A binder for this site on large ribosomal subunit protein eL30, from Apocrita, has a mixed surface to match. Helices present nonpolar side chains among charged ones, while a neighbouring loop offers backbone groups, a tyrosine and an arginine. The chemical problem is to cover the greasy parts without leaving buried polar groups unpaired.

Target sequence: MVAQKKQKKAQESINTRLALVMKSGKYVLGYKQTLKSLRQGKAKLVIIASNTPPLRKSEIEYYAMLAKTGVHHYTGNNIELGTACGKYFRVCTLSITDPGNSDIIKSMPTGDQA

Starting antibody Fv: VH: QVQLQESGPGLVKPSETLSLTCTVSGFLEIGDQWHWVRQAPGKGLEWLGVINFFENPVYNTPFTSRLTISVDTSKNQFSLKLSSVTAADTAVYYCARISYTLDMHWGQGTLVTVSS VL: EIVLTQSPDFQSVTPKEKVTITCRASQSVDTSLHWYQQKPDQSPKLLIKHASTLLSGIPSRFSGSGSGTDFTLTINSLEAEDAATYYCQQYNELPWTFGQGTKLEIK

A model of the two together, with the target as the first chain:
Amino acid sequence: MVAQKKQKKAQESINTRLALVMKSGKYVLGYKQTLKSLRQGKAKLVIIASNTPPLRKSEIEYYAMLAKTGVHHYTGNNIELGTACGKYFRVCTLSITDPGNSDIIKSMPTGDQA
Amino acid sequence: QVQLQESGPGLVKPSETLSLTCTVSGFLEIGDQWHWVRQAPGKGLEWLGVINFFENPVYNTPFTSRLTISVDTSKNQFSLKLSSVTAADTAVYYCARISYTLDMHWGQGTLVTVSS
Amino acid sequence: EIVLTQSPDFQSVTPKEKVTITCRASQSVDTSLHWYQQKPDQSPKLLIKHASTLLSGIPSRFSGSGSGTDFTLTINSLEAEDAATYYCQQYNELPWTFGQGTKLEIK
Repeated sequence: MVAQKKQKKAQESINTRLALVMKSGKYVLGYKQTLKSLRQGKAKLVIIASNTPPLRKSEIEYYAMLAKTGVHHYTGNNIELGTACGKYFRVCTLSITDPGNSDIIKSMPTGDQA
Repeated sequence: QVQLQESGPGLVKPSETLSLTCTVSGFLEIGDQWHWVRQAPGKGLEWLGVINFFENPVYNTPFTSRLTISVDTSKNQFSLKLSSVTAADTAVYYCARISYTLDMHWGQGTLVTVSS
Repeated sequence: EIVLTQSPDFQSVTPKEKVTITCRASQSVDTSLHWYQQKPDQSPKLLIKHASTLLSGIPSRFSGSGSGTDFTLTINSLEAEDAATYYCQQYNELPWTFGQGTKLEIK
């Protein structure tokens, strides 16, 4: 019970930070644009929905490792992620290129501190 | 627990504007979507439109010229205005909230009758 | 827009029988489909989310199945309180669309 409430609070916190990126930052949505942002070195954080096809997920993780870009595995599916981005369509992956006023990159666990 | 309450006049004259407000208990969350759905007596459910915290409305095609949906985040309210109403707009009007976790909550509905 | 067609429109059913209601989408909605129960003078009540997930507090005699374009709501051993109108709804894309409804009556 307490653990489940803590998980909901953590997801709500990332959704608030993500919304601020959508208002004040720069981003690209979708698999193709996310890979492009990684190849160009513009990606600061990549977010992947829970139902992203495994092959696409693995490829994004690989390019993110090469680019030394953090990856966040969103606990919700692509409808939930799209909703959190303020969109009325599914978002399977997205790349944040400028967090704007959001502390989303600073708030990520350990892997993003480098 | 999130609760929604529709309010507004139950009777509207033809050609006038139907105006409803949905009050949400608790705080509005940035990922929330607020929908309006109606049901004419003895008929099925008809989706009217949606607005999110970014104040981006989307309207069902038949209503794009008559429907306005807005949100007032300081009052935890979102509202519907439907202009130029006719008897065909007589229905029970429901507000509904969906969160970014896709949890869905419906109001109890309010009957609006369009009659002289 | 995605049209949902339910079958049957109306059914009169003996208690304790199995009831099957179908919903056919005009194009794939994956599993983004809800089932609602609506009793007279009440708001719609969500029974099944995401095609097959039974909500907490809903009797286990209700089940949902399907994906893509063909979906089924099943009521095993119908009870008197199940007399209601049932709707499917897709949320794969806007506009949200609903089936025309299936009214169940008890004989």

All structures and binding outcomes here come from a prediction model, and none from an assay. Antibody residues are marked HC (heavy chain) or LC (light chain) and numbered sequentially along each chain; unmarked residues belong to the target.

At the start, target Tyr88 is surrounded by HC Gln33, HC Val50, HC Asn52, HC Val58 and LC Leu94. HC Ile30 and HC Phe54 lie against the helix carrying Ala19, HC Leu102 and LC Tyr91 meet Ile79, and LC Asp30 forms a salt bridge with Arg90.

## Design 1: HC 54 and 103

Problem: What happens when HC Phe54→Leu is paired with HC Asp103→Thr?

Solution: The pair is predicted to be advantageous and becomes the running best. The smaller leucine keeps Met22, Lys23 and Gly86 but releases Ala19, and neighbouring HC Phe53 now settles against Ala19, Cys85 and Gly86. HC 103 loses a faint contact with Lys8, HC Ile30 leaves Thr16, and HC Glu29 no longer sits near the like-charged Glu12. Better packing or less repulsion could explain the gain, but neither mutation can claim it alone.

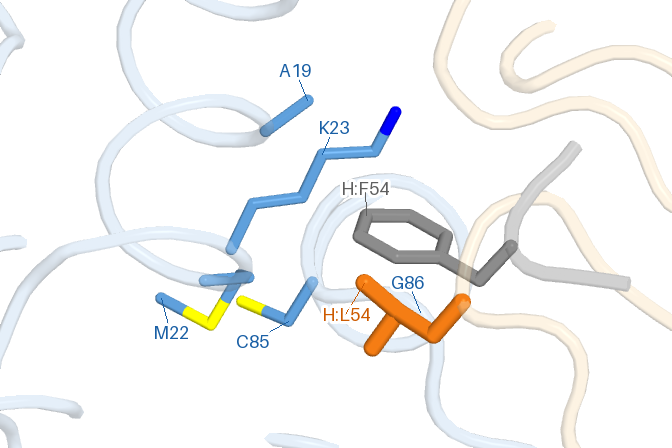
HC Phe54→Leu, with the old side chain gray, the new one orange, and target Ala19, Met22, Lys23, Cys85 and Gly86 blue. In every panel, a dashed line is a polar contact in that particular model; the text counts only contacts that most of the models share.

## Design 2: HC 52 and 99

Problem: How do the modest substitutions HC Asn52→Ser and HC Ser99→Thr fare?

Solution: They come out behind in the prediction. Serine keeps its backbone hydrogen bond to Tyr88 but loses asparagine's side-chain bonds to Tyr88 and the Gly86 backbone, probably for lack of reach. HC Phe53 also loses its packing, while HC 99 still only grazes Thr83. New contacts with Lys87, including a salt bridge from HC Glu55, apparently cannot compensate.

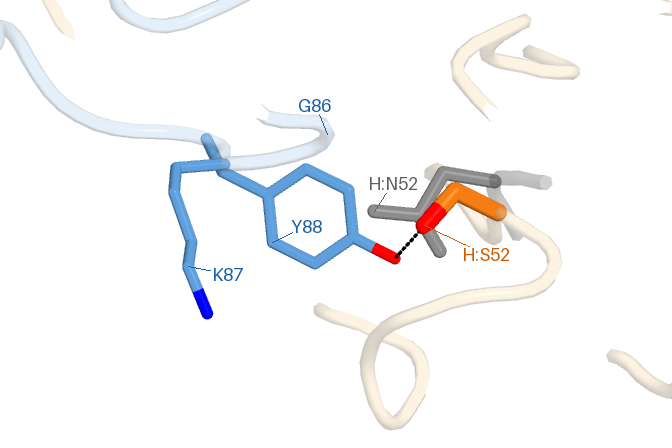
HC Asn52→Ser beside target Gly86, Lys87 and Tyr88.

## Design 3: HC 30 and LC 91

Problem: What is the effect of trimming two side chains with HC Ile30→Val and LC Tyr91→Phe?

Solution: The change is predicted to be harmless, and the running best stands. Valine adds Asn15 and Thr16 to the existing Ala19 contact, while the LC ring, now without its hydroxyl, only brushes Ile79. These shifts may cancel, or each may matter little.

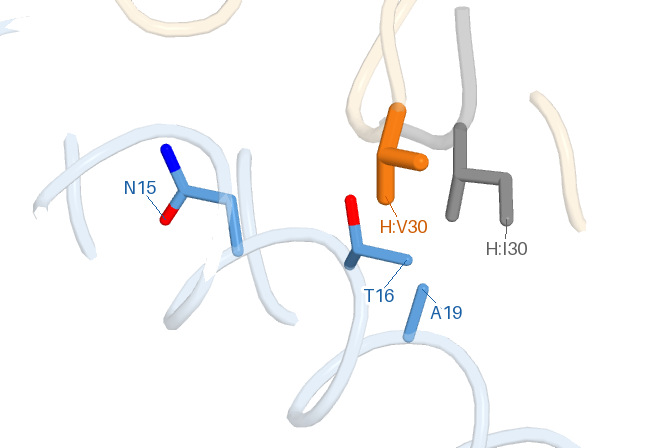
HC Ile30→Val with target Asn15, Thr16 and Ala19.

## Design 4: CDR-H3 and CDR-L3

Problem: Where do HC Ser99→Gly, HC Tyr100→Phe and LC Tyr91→Phe leave the design?

Solution: It finishes level by the score and is not kept. The HC 100 ring trades Glu12 and Asn15 for Gln11, and HC 99 stays marginal at Thr83. LC 91 lets go of Ile79, and LC Ser32 loses its hydrogen bond to Arg90. Neither tyrosine hydroxyl appears essential.

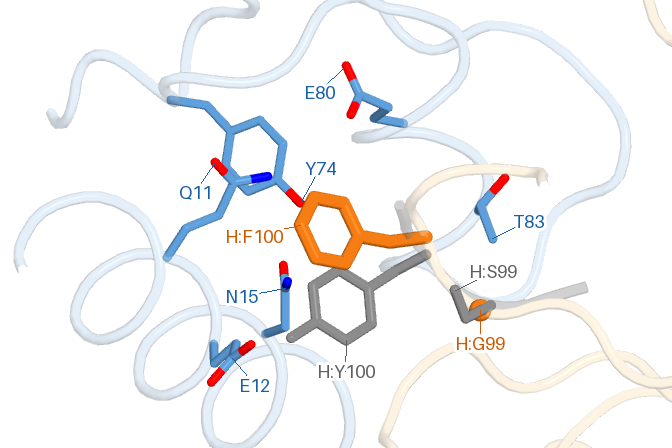
HC Tyr100→Phe and HC Ser99→Gly near target Gln11, Glu12, Asn15 and Thr83.

## Design 5: HC 52, 53 and 101

Problem: What follows from HC Asn52→Leu, HC Phe53→Tyr and HC Thr101→Ser?

Solution: The combination is predicted to be severely damaging. The antibody cannot be placed reliably, so only the old contacts offer clues. Leucine cannot reproduce asparagine's side-chain hydrogen bonds to Gly86 and Tyr88, and tyrosine adds a hydroxyl to a ring that lay against Ala19, Cys85 and Gly86. Either seems a likelier cause than HC 101, which scarcely reached Glu80.

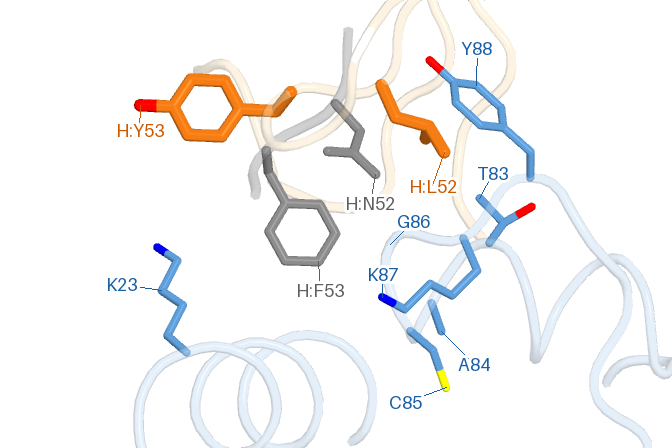
HC Asn52→Leu and HC Phe53→Tyr with target Lys23 and the stretch from Thr83 to Tyr88.

## Design 6: HC 50, 53 and 54

Problem: How does CDR-H2 respond to HC Val50→Trp, HC Phe53→Gly and HC Leu54→Asn?

Solution: This design is far inferior by the score, with no dependable model of the complex. Tryptophan may crowd Tyr88, glycine removes the ring covering Ala19 and Cys85, and asparagine puts an amide where leucine met Met22. Their separate costs are unknown.

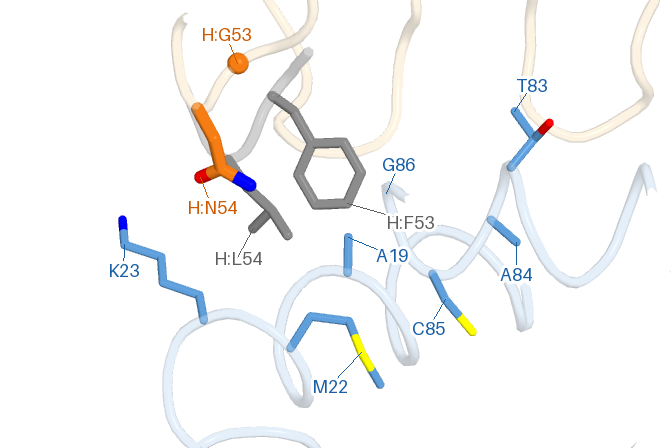
HC Phe53→Gly and HC Leu54→Asn near target Ala19, Met22, Lys23, Cys85 and Gly86.

## Design 7: HC 102

Problem: What does HC Leu102→Tyr do on its own?

Solution: It is predicted to be tolerated, without displacing the running best. Leucine rested against Ile79 and Glu80; tyrosine keeps Ile79 and hydrogen-bonds to Thr83. Meanwhile HC Phe53 loses Cys85 and HC Tyr100 loses Asn15. There seems to be room for a ring, but an extra hydrogen bond need not bring a net gain.

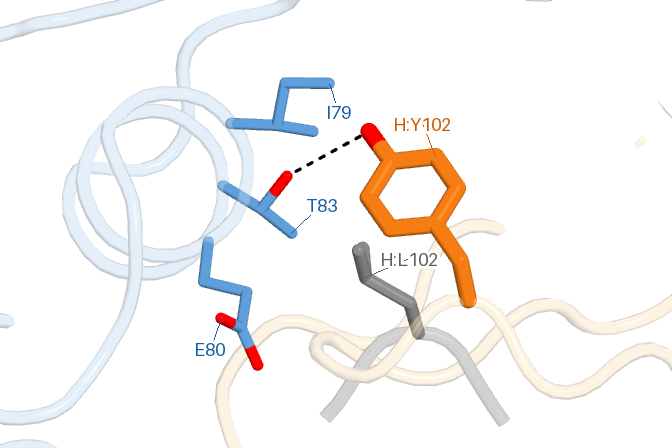
HC Leu102→Tyr beside target Ile79, Glu80 and Thr83.

## Design 8: HC 50, HC 100 and LC 94

Problem: What comes of combining HC Val50→Arg, HC Tyr100→Arg and LC Leu94→Val?

Solution: Together they are predicted to weaken binding greatly, leaving the antibody's position uncertain. HC Val50 and LC Leu94 both flanked Tyr88, so a long charged side chain and a shortened nonpolar one may spoil its surroundings. Arginine at HC 100 could in principle pair with Glu12, which tyrosine touched, but no reliable structure supports that.

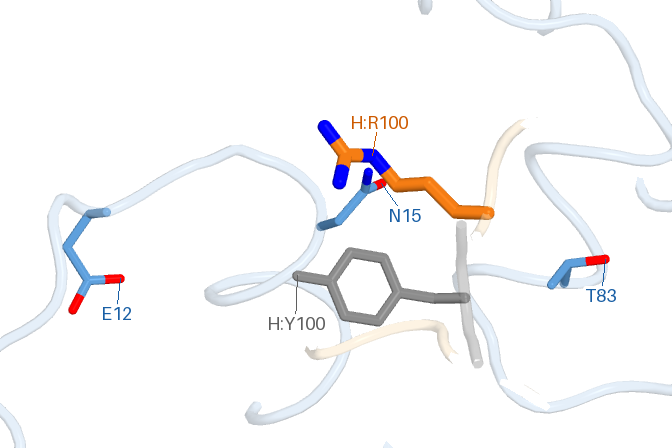
HC Tyr100→Arg with target Glu12, Asn15 and Thr83.

## Design 9: LC 91

Problem: Does replacing a ring through LC Tyr91→Leu matter?

Solution: The prediction is essentially unchanged, and tyrosine stays. Leucine fails to maintain the Ile79 contact, and HC Leu102 slips off Glu80. Together with the phenylalanine variants, this suggests that packing from LC 91 contributes little.

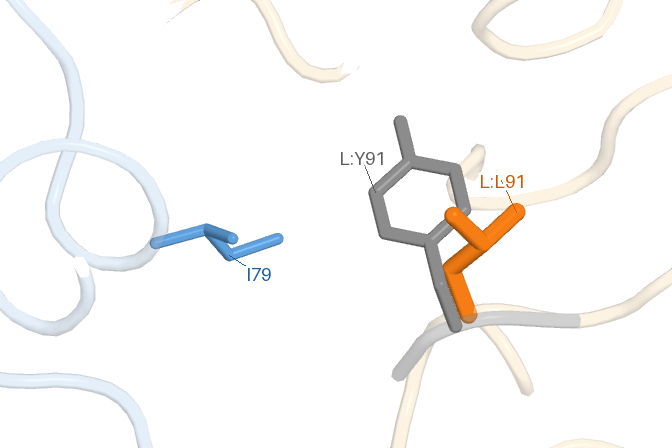
LC Tyr91→Leu near target Ile79.

## Design 10: HC 54 and 99

Problem: How does the site receive two positive charges, HC Leu54→Lys and HC Ser99→Arg?

Solution: They are predicted to be harmful. The antibody shifts, and leucine's packing gives way to glancing lysine contacts with Met22, Tyr27, Gly86 and Lys87. Arginine merely skims Thr83. HC Glu55 gains contacts with Lys87 and Tyr88, but Tyr88 loses its packing against HC Gln33 and a hydrogen bond from HC Asn52, and HC Phe53 leaves Ala19. Repulsion from the target's lysines may contribute.

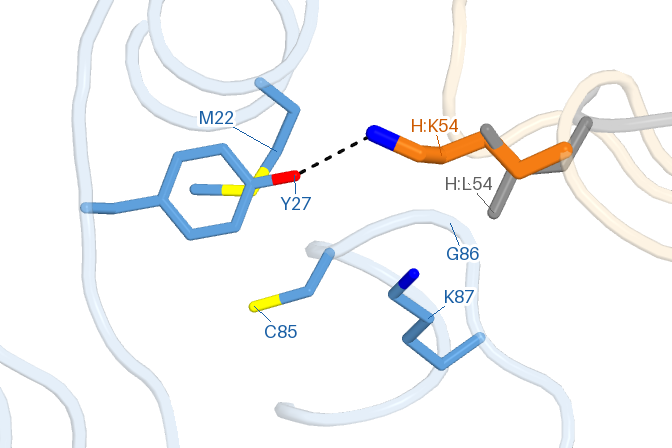
HC Leu54→Lys near target Met22, Tyr27, Gly86 and Lys87, with the old binder laid onto the new pose.

## Design 11: HC 98

Problem: What about exchanging isomers in CDR-H3 with HC Ile98→Leu?

Solution: Leucine comes out ahead in the prediction and joins the running best. Neither residue touches the target consistently, so contacts do not explain the result. Moving the side chain's branch point might help the loop settle.

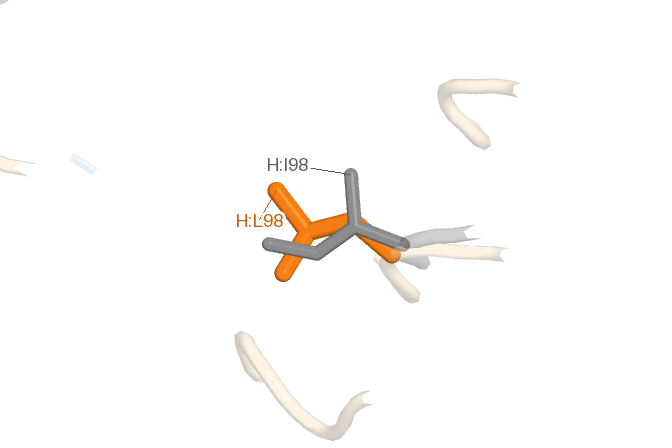
HC Ile98→Leu, with no target residue close enough to draw.

## Design 12: HC 50

Problem: How does the nonpolar swap HC Val50→Met perform?

Solution: It falls far behind in the prediction. Both side chains lie against Tyr88, so the contacts alone give no explanation. Because this mutation stands alone, it suggests that nonpolar character is insufficient here: valine's compact, branched shape may fit where the longer methionine does not.

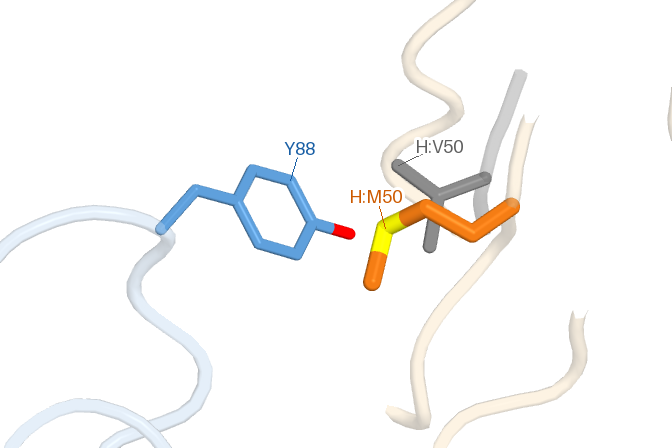
HC Val50→Met beside target Tyr88.

## Design 13: HC 50 and 52

Problem: What results from HC Val50→Ala with HC Asn52→Pro?

Solution: The pair is predicted to be very harmful, and no trustworthy pose emerges. Alanine offers Tyr88 less surface. Proline restricts the backbone and lacks both a backbone NH and the side-chain amide that bonded to Gly86 and Tyr88. Either change could undo the fit.

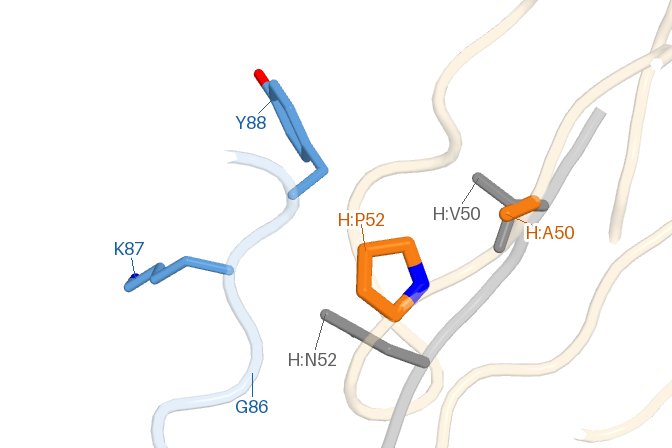
HC Asn52→Pro and HC Val50→Ala with target Gly86, Lys87 and Tyr88.

## Design 14: HC 56, 100 and 101

Problem: How do HC Asn56→Val, HC Tyr100→Gly and HC Thr101→Val compare with the running best?

Solution: They roughly tie by the score and are not adopted. HC 56 keeps its hydrogen bond to Tyr88, which uses the antibody's backbone, and adds packing there. Glycine gives up most of the Asn15 contact, while HC 101 remains barely within reach of Glu80. The HC 100 ring looks dispensable, at least in this combination.

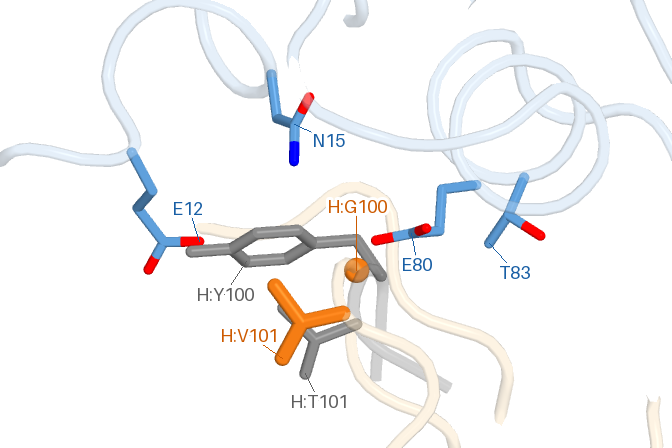
HC Tyr100→Gly and HC Thr101→Val near target Glu12, Asn15, Glu80 and Thr83.

## Design 15: HC 30, 33 and 52

Problem: What is the outcome of HC Ile30→Trp, HC Gln33→Ser and HC Asn52→Glu?

Solution: Binding is predicted to weaken sharply, and the complex cannot be modelled with confidence. Tryptophan adds bulk near Ala19, serine may fall short of glutamine's contacts with Thr83 and Tyr88, and glutamate replaces a hydrogen-bond donor near Gly86 with a negative charge. The blame cannot be divided.

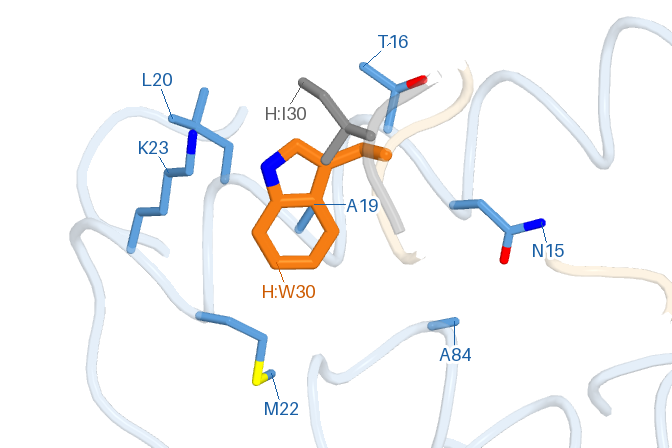
HC Ile30→Trp near target Asn15, Thr16, Ala19 and Met22, with the variant laid onto the earlier design's pose.

## Design 16: HC 30, 31 and 54

Problem: What do HC Ile30→Phe, HC Gly31→Ser and HC Leu54→Asp do together?

Solution: They are predicted to be tolerated, leaving the running best in place. Aspartate abandons Met22 and Lys23, but phenylalanine extends from Ala19 to cover both, along with Cys85 and Gly86. Serine meets Ala84, and the LC Asn92 backbone bonds to Arg90. Against that, HC Phe53 loses Ala19 and Cys85, and HC Gln33 loses Thr83. CDR-H1 seems to take over surface that CDR-H2 vacates.

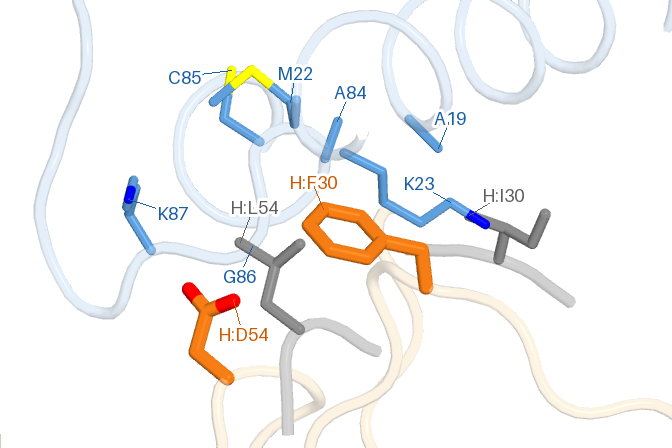
HC Ile30→Phe and HC Leu54→Asp with target Ala19, Met22, Lys23 and Ala84 through Lys87.

## Design 17: HC 28, 32 and 58

Problem: How do three smaller side chains, HC Leu28→Ser, HC Asp32→Ser and HC Val58→Ala, fare?

Solution: The design is superior by the score and becomes the running best. Neither CDR-H1 position engages the target steadily before or after, and alanine rests against Tyr88 as valine did. The contacts leave the gain unexplained, though a change in loop shape is possible.

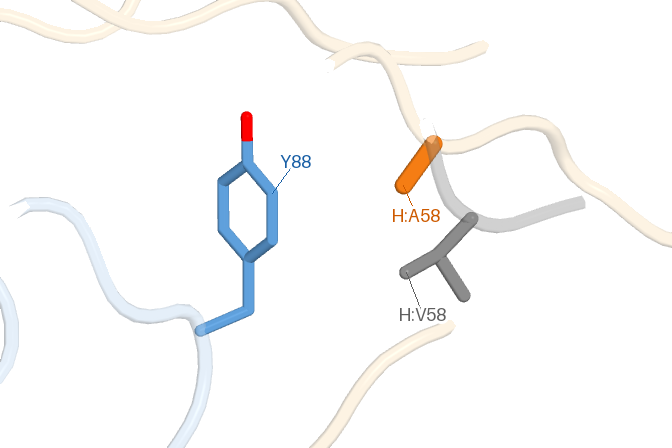
HC Val58→Ala beside target Tyr88.

## What this target wants

Design 17 is the overall best, far ahead of the start in the prediction and with a confidently modelled interface. It carries HC Leu28→Ser, HC Asp32→Ser, HC Phe54→Leu, HC Val58→Ala, HC Ile98→Leu and HC Asp103→Thr.

Final sequence: VH: QVQLQESGPGLVKPSETLSLTCTVSGFSEIGSQWHWVRQAPGKGLEWLGVINFLENPAYNTPFTSRLTISVDTSKNQFSLKLSSVTAADTAVYYCARLSYTLTMHWGQGTLVTVSS VL: EIVLTQSPDFQSVTPKEKVTITCRASQSVDTSLHWYQQKPDQSPKLLIKHASTLLSGIPSRFSGSGSGTDFTLTINSLEAEDAATYYCQQYNELPWTFGQGTKLEIK

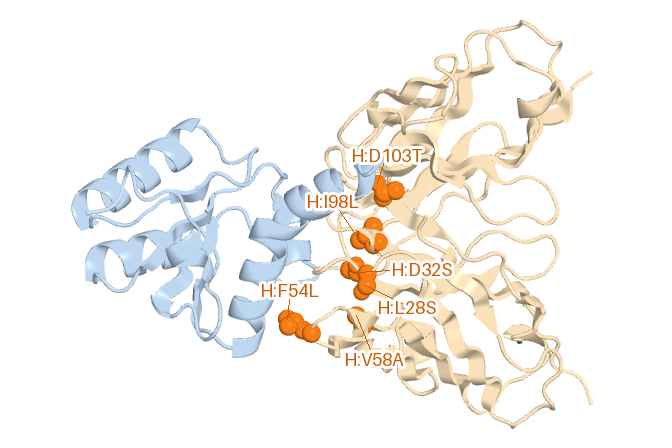
The final complex, with the target pale blue, the binder pale orange and side chains that differ from the start as orange spheres.

The predictions favor a close fit around target Tyr88, with compact valine at HC 50 and asparagine at HC 52 bonding to both Tyr88 and the Gly86 backbone. Every design altering either position falls behind, although only HC Val50→Met is tested alone. HC Gln33, HC Ala58, LC Leu94 and the HC 56 backbone complete that setting.

They also favor nonpolar cover over Ala19, Met22 and Gly86, supplied by HC Ile30, HC Phe53 and HC Leu54, with some freedom over which loop provides it. Target Ile79 accepts leucine or tyrosine at HC 102. Arg90 has acidic and polar partners in LC Asp30, LC Ser32 and LC Asn92, whose importance goes untested.

LC 91 and HC 100 accept several substitutions, and positions without direct contact, such as HC 98, are worth exploring. The predictions argue against long or bulky side chains at HC 50, losing the amide at HC 52, adding positive charge at HC 54 and HC 99 together, and uncovering the Met22 patch without a replacement.